# Designing a minibinder against a Planctomycetaceae phosphatase

The target is a DSP-PTPase phosphatase fused to NAD+ kinase domain-containing protein from Planctomycetaceae, and the sequence shown may be just one domain of it.

Target sequence: MRCFQTAPLLLIFCLATYPTTVWGDSKTESVCRMLQAEELGQISPLHRSGQIYLAGQPGEDDFNLIQKAGVKTVINLRPSRELKWDEAMYLKMLNLDYVQIPFRAPESLTPAIFDQCRKLLNDKSKQPLVLHCASANRVGAIWLTHRVLDDGLSFEAALAEAKQVGLKTPGYIEQARAYIAQQGKAE

Starting binder, 63 residues: QSLLEAIEVMSDSDILDMLAEAGWQLKKAGLADSEIAKKIAKVFKDNESVEKAKEILREIAKQ

The predicted pose of the binder on its target:
């Protein structure tokens, strides 16, 4: 049975009045975890799949909104020297769990990085979760592998989603494809 | 539209992403020791200057 998309208006109204804790019902949302464009502050790009936000670089005010939305964990794929501010200190002040898993180029996107990111993405206790980089390009590479290996999407479908998220770099697609093949011949 | 024109309108993040991809392609081609590849590596080793990244991309575009 396919998810019925015309119901979101009623769900949006109900969600606006609910505590942030109801937001984590991931078992009933697995079929309906289709990628959606999302608006939160000035974050651009921003997409959501279930309890996972896929984002470019949030600003300081955006992180305040992220915290108010009940997000528990922020994963940053940017190396610290790429940042123009002390994101780790700011998120510590907001009492958000912060994990930095940096890479900057296709040669530094390793199987270990994919493994570490997927482990966090599959941990329901860390959700709702924000995965971000500068423009969601690196985020898209991680998302591609997660959707194929953990959620069972075809490579073609996951790649299309990842490109909507922000994936552009051919070398990241190459690294993701190689990693997926290595993990057990998944397509 | 030429790569030179694209460089002037791309975001800083897109410029650096493109430069990283260029470095990757040079490495795959066996050209990691080329002068261009060394310049690319230095950008990421130093401070990821977008202006230096643009200069290198313009150099590549002129081939």
């Amino acid at each position: 049975m396919r998810c019925f998309q015309t119901a979101p208006l009623l769900l949006i109204f109900c969600l606006a009045t609910y505590p942030t804790t109801v937001w984590g019902d991931s078992k009933t949302e697995s079929v309906c975890r289709m990628l959606q464009a999302e608006e939160l502050g000035q974050i651009s790009p921003l997409h959501r799949s279930g309890q996972i936000y896929l984002a470019g670089q949030p600003g300081e005010d955006d992180f305040n909104l992220i915290q108010k939305a009940g997000v528990k964990t922020v994963i940053n794929l940017r190396p610290s020297r790429e940042l123009k501010w002390d994101e780790a200190m700011y998120l510590k002040m907001l009492n958000l769990d912060y994990v930095q898993i940096p890479f900057r180029a296709p040669e530094s996107l390793t199987p270990a990085i994919f493994d570490q990111c997927r482990k966090l993405l599959n941990d329901k206790s860390k959700q709702p979760l924000v995965l971000h980089c500068a423009s969601a390009n690196r985020v898209g590479a991680i998302w591609l592998t997660h959707r194929v290996l953990d959620d069972g999407l075809s490579f073609e479908a996951a790649l299309a989603e990842a490109k909507q998220v922000g994936l552009k770099t051919p070398g990241y697609i190459e690294q993701a494809r190689a990693y997926i093949a290595q993990q057990g011949k998944a397509e | 539209q030429s790569l030179l024109e694209a460089i002037e309108v791309m975001s800083d993040s897109d410029i650096l992403d493109m430069l990283a991809e260029a470095g990757w392609q040079l490495k795959k081609a066996g050209l990691a020791d080329s002068e261009i590849a060394k310049k690319i590596a230095k950008v990421f080793k130093d401070n990821e200057s977008v202006e230096k990244a643009k200069e290198i991309l313009r150099e590549i575009a002129k081939q």

The site on the target includes positive residues (R81, R104, K168), negative ones (E82, E107, E174) and uncharged surface at A105, P106 and T169 to G171. The starting binder meets it mainly through helix 2, with further contacts from helix 3 and the loop after it. All structures and outcomes here are computed, and only experiments could confirm them.

Each round makes replacements in the parent sequence, the best binder up to that point.

## Round 1: D14N and K27R

Does the pair D14N and K27R favour binding or disfavour it?

Result: It strongly disfavours predicted binding, and the parent sequence stays.

On binder helix 2, D14 forms a salt bridge with target K168, and K27 forms one with target E107. The variant has no reliable modelled placement, so its contacts are unknown. Asparagine removes a charge while arginine preserves one, making D14N the likelier cause, though the two are not separated.

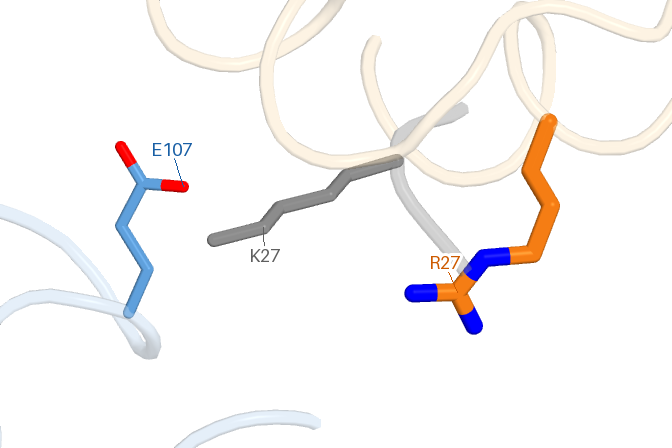
K27R near target E107, with the variant laid onto the parent's pose (old side chain gray, new one orange, target residues blue). Throughout, dashed lines are the polar contacts of just the one model drawn; the text goes by what most predictions agree on, which may be fewer bonds.

## Round 2: W24K and F44K

Would ordering W24K with F44K give me a better binder than I have now?

Result: No, a far worse one is predicted, so neither replacement is kept.

Binder W24, on helix 2, lies against target P106, E107 and Q175 and hydrogen-bonds to E174. F44, on helix 3, rests on target R104 and makes a backbone hydrogen bond to R81. No convincing complex emerges with the lysines, plausibly because flexible, charged chains cannot supply the broad surfaces of aromatic rings.

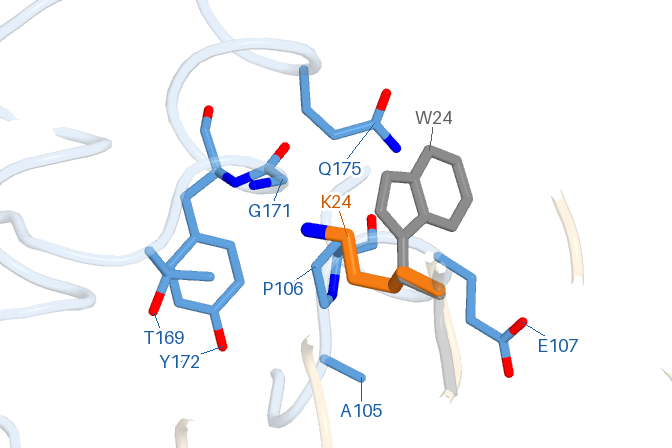
W24K superimposed on the parent's pose, with target residues including P106, E107 and Q175.

## Round 3: W24T and F44W

Is the effect of W24T with F44W on affinity positive, negative, or null?

Result: Negative, by a large computed margin. The parent sequence is unchanged.

Threonine probably cannot span the target surface from P106 to Q175 as tryptophan does, and a larger ring at binder position 44 might crowd target R104. The variant's position is too uncertain to check either idea.

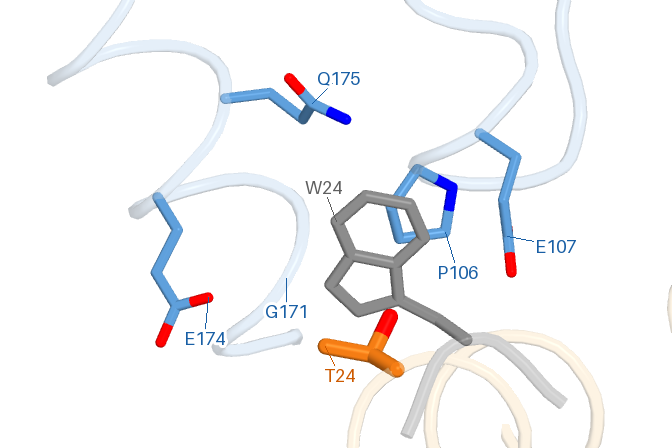
W24T with target P106, E107, G171, E174 and Q175.

## Round 4: E21K and K45A

I'm deciding whether to order the variant with E21K and K45A. Does it bind better or worse than the parent sequence?

Result: Worse. Predicted binding drops sharply, and the variant is set aside.

Binder E21, on helix 2, fits against target T169 and P170 and hydrogen-bonds to the G171 backbone. K45, on helix 3, only grazes target R81. Lysine at 21 would remove a like-charge pairing with target E174, but its side chain cannot accept a hydrogen bond. That may help explain why the variant finds no dependable fit.

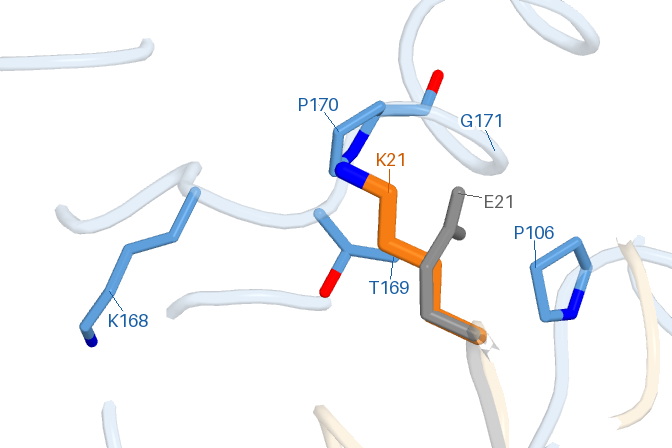
E21K overlaid on the parent's pose, near target T169, P170 and G171.

## Round 5: S13Y and D14H

Following S13Y and D14H, how does the binder compare with the parent sequence?

Result: It is predicted to bind far worse and is not carried forward.

Binder S13, on helix 2, lightly touches target R104, A134 and S135, where tyrosine may be too bulky. Next door, histidine lacks the negative charge that D14 offers target K168. Either could account for the lack of a well-defined complex.

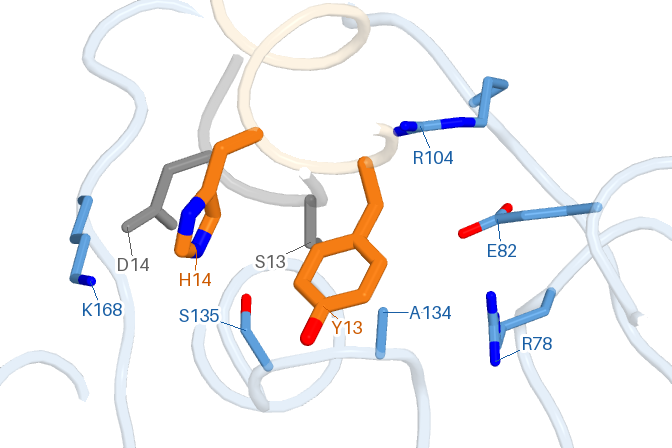
S13Y and D14H with target residues including R104, A134, S135 and K168.

## Round 6: D14Y and K45S

Suppose D14Y and K45S were introduced. What would happen to binding?

Result: It would be expected to weaken greatly, so the parent sequence stands.

The variant cannot be placed with confidence. Since binder K45 makes only marginal contact with target R81, suspicion falls on losing the D14 salt bridge to target K168. Rounds 1 and 5 agree, though they also carry second replacements.

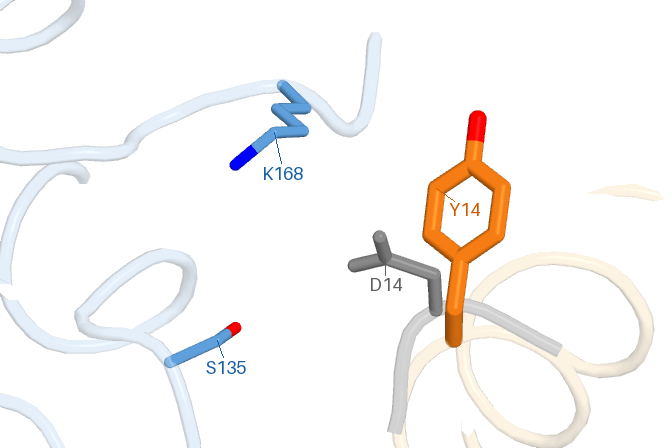
D14Y beside target S135 and K168.

## Round 7: Q25H and K27N

Does the pair Q25H and K27N favour binding or disfavour it?

Result: It heavily disfavours modelled binding, and both are dropped.

On binder helix 2, Q25 just brushes target E174, while K27 pairs with target E107. The new contacts are unresolved, but short, neutral asparagine cannot form that salt bridge. This is a plausible cost, and the histidine may add to it.

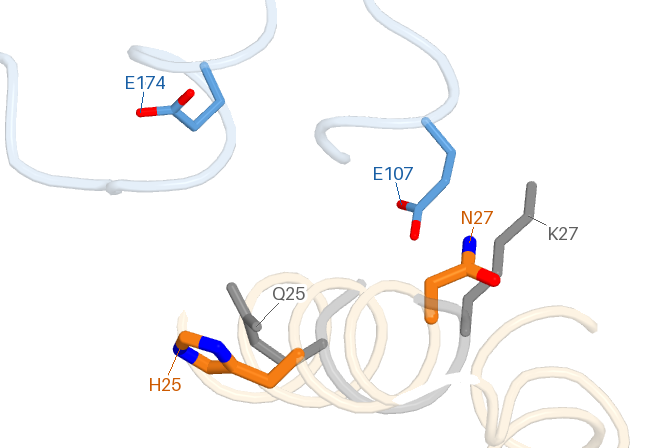
K27N and Q25H with target E107 and E174.

## Round 8: W24Y

Would ordering W24Y give me a better binder than I have now?

Result: No, a roughly equivalent one is predicted. The parent sequence keeps W24.

Tryptophan covers target P106, E107 and Q175 and hydrogen-bonds to E174. Tyrosine instead settles against target G171 and Q175, without that bond. A smaller aromatic ring apparently offers enough flat surface to serve here.

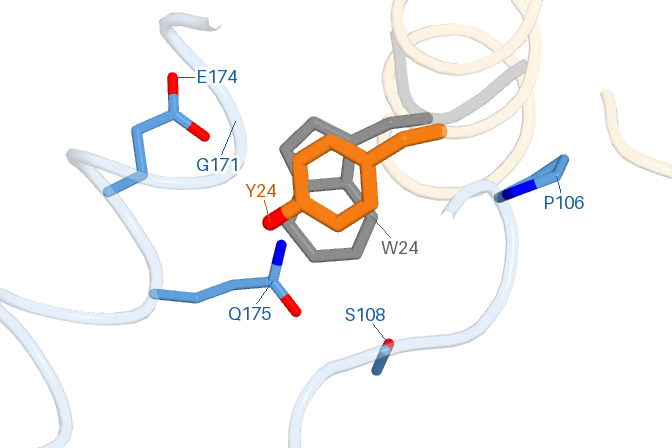
W24Y near target P106, G171, E174 and Q175, with the old binder laid onto the new pose.

## Round 9: D17T and E48D

Is the effect of D17T with E48D on affinity positive, negative, or null?

Result: Strongly negative in the prediction, and neither is retained.

Binder D17, on helix 2, forms a salt bridge with target R104 and a hydrogen bond to N137. Binder loop residue E48 bridges to target R81 and R104, close to the like-charged E82. Neutralising one acid and shortening the other may loosen both holds on R104, consistent with the absence of a trustworthy bound structure.

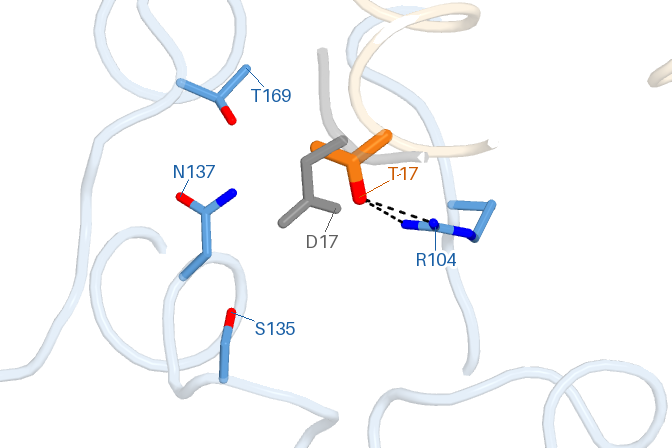
D17T with target R104, S135, N137 and T169.

## Round 10: S13Y and L16R

I'm considering the variant with S13Y and L16R. Does it bind better or worse than the parent sequence?

Result: Much worse, as computed, so the parent sequence remains.

Both original helix 2 residues skim target R104, and the variant has no clear placement. Arginine at 16 could repel R104, while tyrosine at 13 could crowd target A134 and S135. Light contact need not mean spare room.

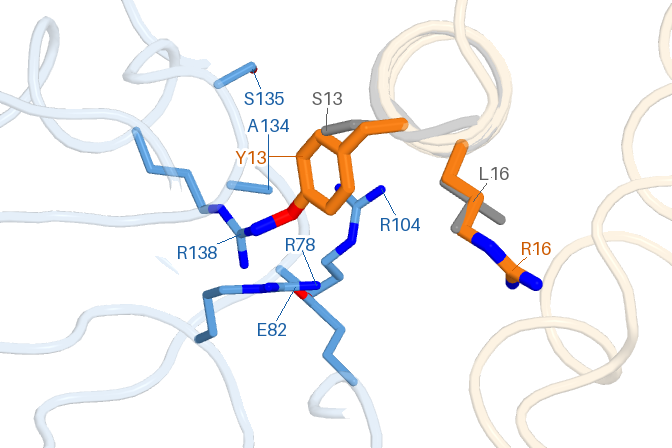
S13Y and L16R with target residues including R104, A134, S135 and R138.

## Round 11: W24V and F44Y

Following W24V and F44Y, how does the binder compare with the parent sequence?

Result: Its predicted binding is far weaker, and it is discarded.

Valine removes the ring lying on target P106, E107 and Q175, whereas F44Y only adds a hydroxyl to the ring against target R104. No reliable complex results. Together with rounds 2, 3 and 8, this suggests position 24 needs an aromatic ring, although each non-aromatic variant also alters F44.

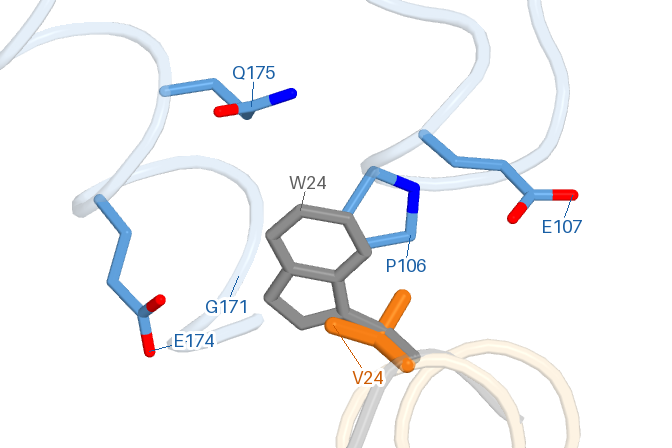
W24V laid onto the parent's pose, with target P106, E107, G171, E174 and Q175.

## Round 12: S13A

Suppose S13A were introduced. What would happen to binding?

Result: It would be expected to improve, and S13A joins the parent sequence.

Alanine keeps serine's faint contact with target A134 and S135 but no longer reaches R104. These contacts do little to explain the gain. Alanine may stabilise helix 2, or spare a hydroxyl the cost of shedding water.

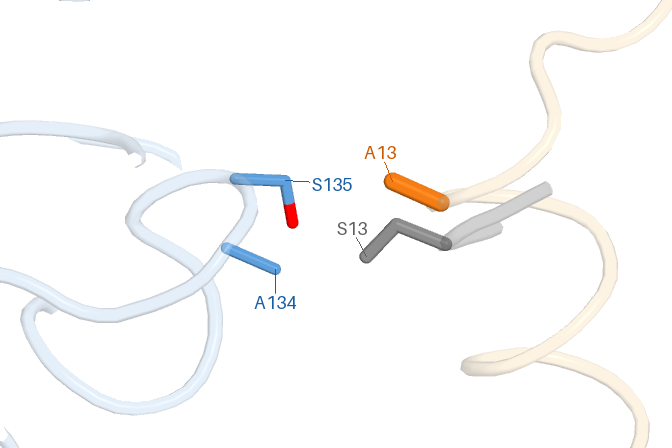
S13A beside target A134 and S135.

## Round 13: A13R and D14W

Does the pair A13R and D14W favour binding or disfavour it?

Result: It greatly disfavours predicted binding. A13 and D14 stay.

Arginine puts a long chain where a methyl group just meets target A134 and S135, and tryptophan removes the acidic partner of target K168. The new arrangement is uncertain, but crowding and a lost salt bridge would both fit earlier rounds.

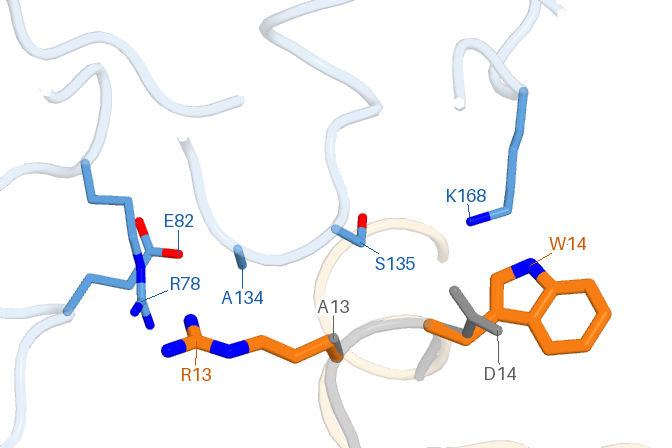
D14W and A13R superimposed on the parent's pose, near target A134, S135 and K168.

## Round 14: A20Q

Would ordering A20Q give me a better binder than I have now?

Result: No, the prediction is for a much worse one, so A20 is kept.

Binder A20, on helix 2, sits directly against target A105. Glutamine alone is enough to leave the binder without a convincing fit. The helix probably approaches too closely here to accommodate a longer side chain.

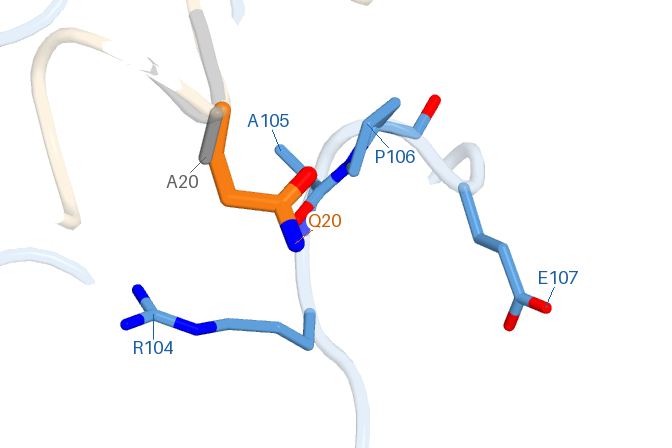
A20Q overlaid on the parent's pose, with target R104, A105, P106 and E107.

## Round 15: E21D and D46K

Is the effect of E21D with D46K on affinity positive, negative, or null?

Result: Negative, with a large predicted loss. Neither is adopted.

The shorter D21 still meets target T169 and the G171 backbone but loses P170. In the binder loop, D46 grazes target R81, whereas K46 has no lasting contact. Elsewhere, binder W24 loses a hydrogen bond to target S108 and F44 loses contact with target P106, both present in the current parent. Binder E48 also no longer sits near target E82. Poorer packing and a charge reversal near R81 may both contribute.

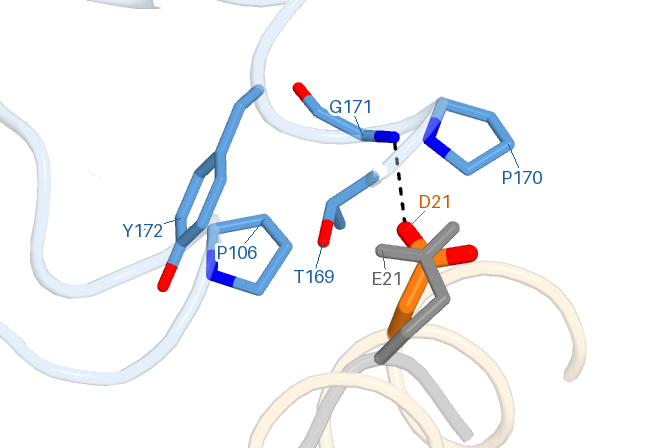
E21D with target P106, T169, P170, G171 and Y172.

## Round 16: M18E and W24Y

I'm weighing an order for M18E with W24Y. Does it bind better or worse than the parent sequence?

Result: Better. Predicted binding improves, and both are carried forward alongside S13A.

Binder W24 lies on target P106, G171, E174 and Q175 and hydrogen-bonds to S108. Y24 rests on target P106, E107 and G171 and hydrogen-bonds to E174. Position 18, on helix 2, has no persistent contact before or after.

Elsewhere, binder N47 gains a hydrogen bond to the target R81 backbone, and F44 leaves target P106. Binder E48 loses both its salt bridge to target R104 and its closeness to E82. Tyrosine's hydroxyl suits the acidic E174, but W24Y alone makes little difference in round 8, so the gain may depend on E18 or A13.

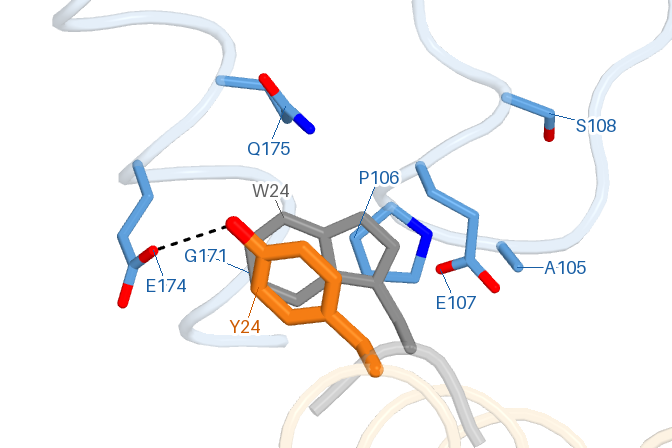
W24Y with target residues including P106, E107, S108, G171 and E174.

## Round 17: L31K and N47T

Following L31K and N47T, how does the binder compare with the parent sequence?

Result: It is predicted to bind better and becomes the new parent sequence.

Both positions are in binder loops. Neither L31 nor K31 steadily contacts the target, and T47 gives up the hydrogen bond to the target R81 backbone. However, binder E48 regains its salt bridge with target R104 and settles against E82 despite their like charges. The benefit may therefore be indirect, and cannot be assigned to either replacement alone.

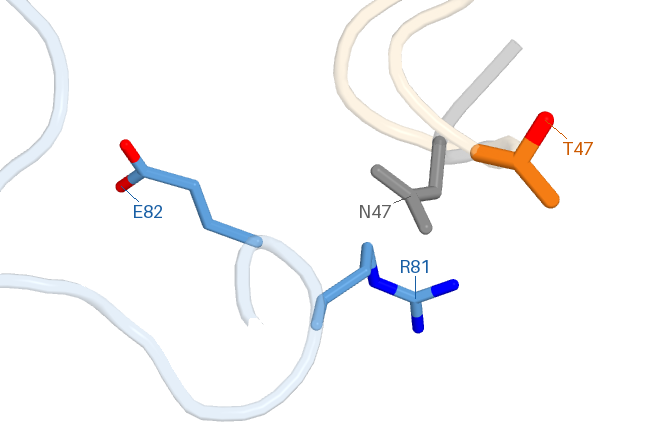
N47T near target R81 and E82.

## Round 18: L16P and A20L

Suppose L16P and A20L were introduced. What would happen to binding?

Result: It would be expected to weaken severely, and neither is kept.

Binder L16 only brushes target R104, but proline there could distort helix 2. Leucine at 20 probably overfills the space against target A105, as glutamine seems to. The variant yields no dependable structure to distinguish these causes.

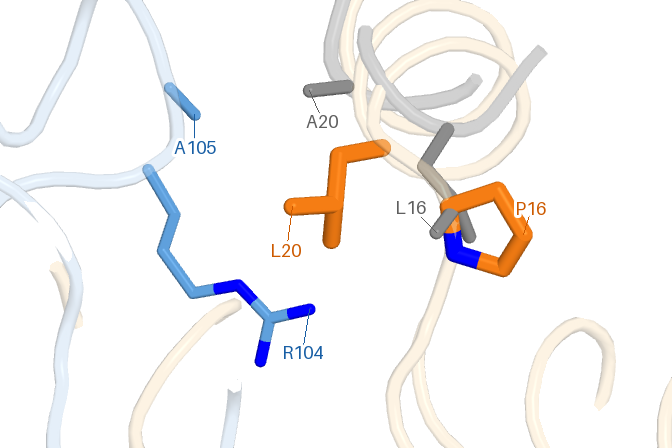
A20L and L16P with target R104 and A105.

## The resulting design

The best design comes from round 17 and carries S13A, M18E, W24Y, L31K and N47T. Its interface is modelled with confidence, and its predicted binding is far better than the starting binder's.

Final sequence: QSLLEAIEVMSDADILDELAEAGYQLKKAGKADSEIAKKIAKVFKDTESVEKAKEILREIAKQ

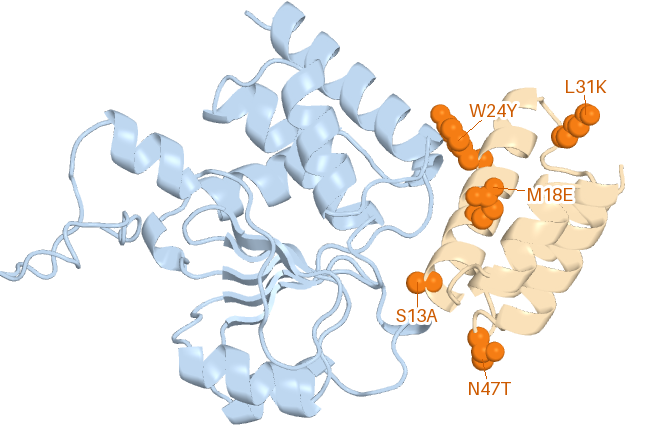
The whole final complex, with the target pale blue, the binder pale orange and side chains that differ from the start as orange spheres.

## What this target wants from a binder

The predictions favour a helix with acids at binder positions 14 and 17, facing target K168 and R104, and glutamate at 21, reaching target T169, P170 and the G171 backbone. They favour alanine at 13 and 20, where space appears tight. Position 24 suits an aromatic ring, with tyrosine meeting target P106, E107, G171 and E174 in the best design.

Around this core, binder K27 lies against target E107, and K28, never varied, forms a salt bridge with target E174. Binder F44 and E48 hold target R104 through packing and charge, while binder K45 makes a backbone hydrogen bond with target R81.

The predictions disfavour bulk at 13 or 20, losing the acids at 14 or 17, shortening or reversing the acid at 21, a non-aromatic residue at 24, and arginine or proline at 16. Of these losses, only A20Q is isolated, so the other cautions are inferences from paired replacements.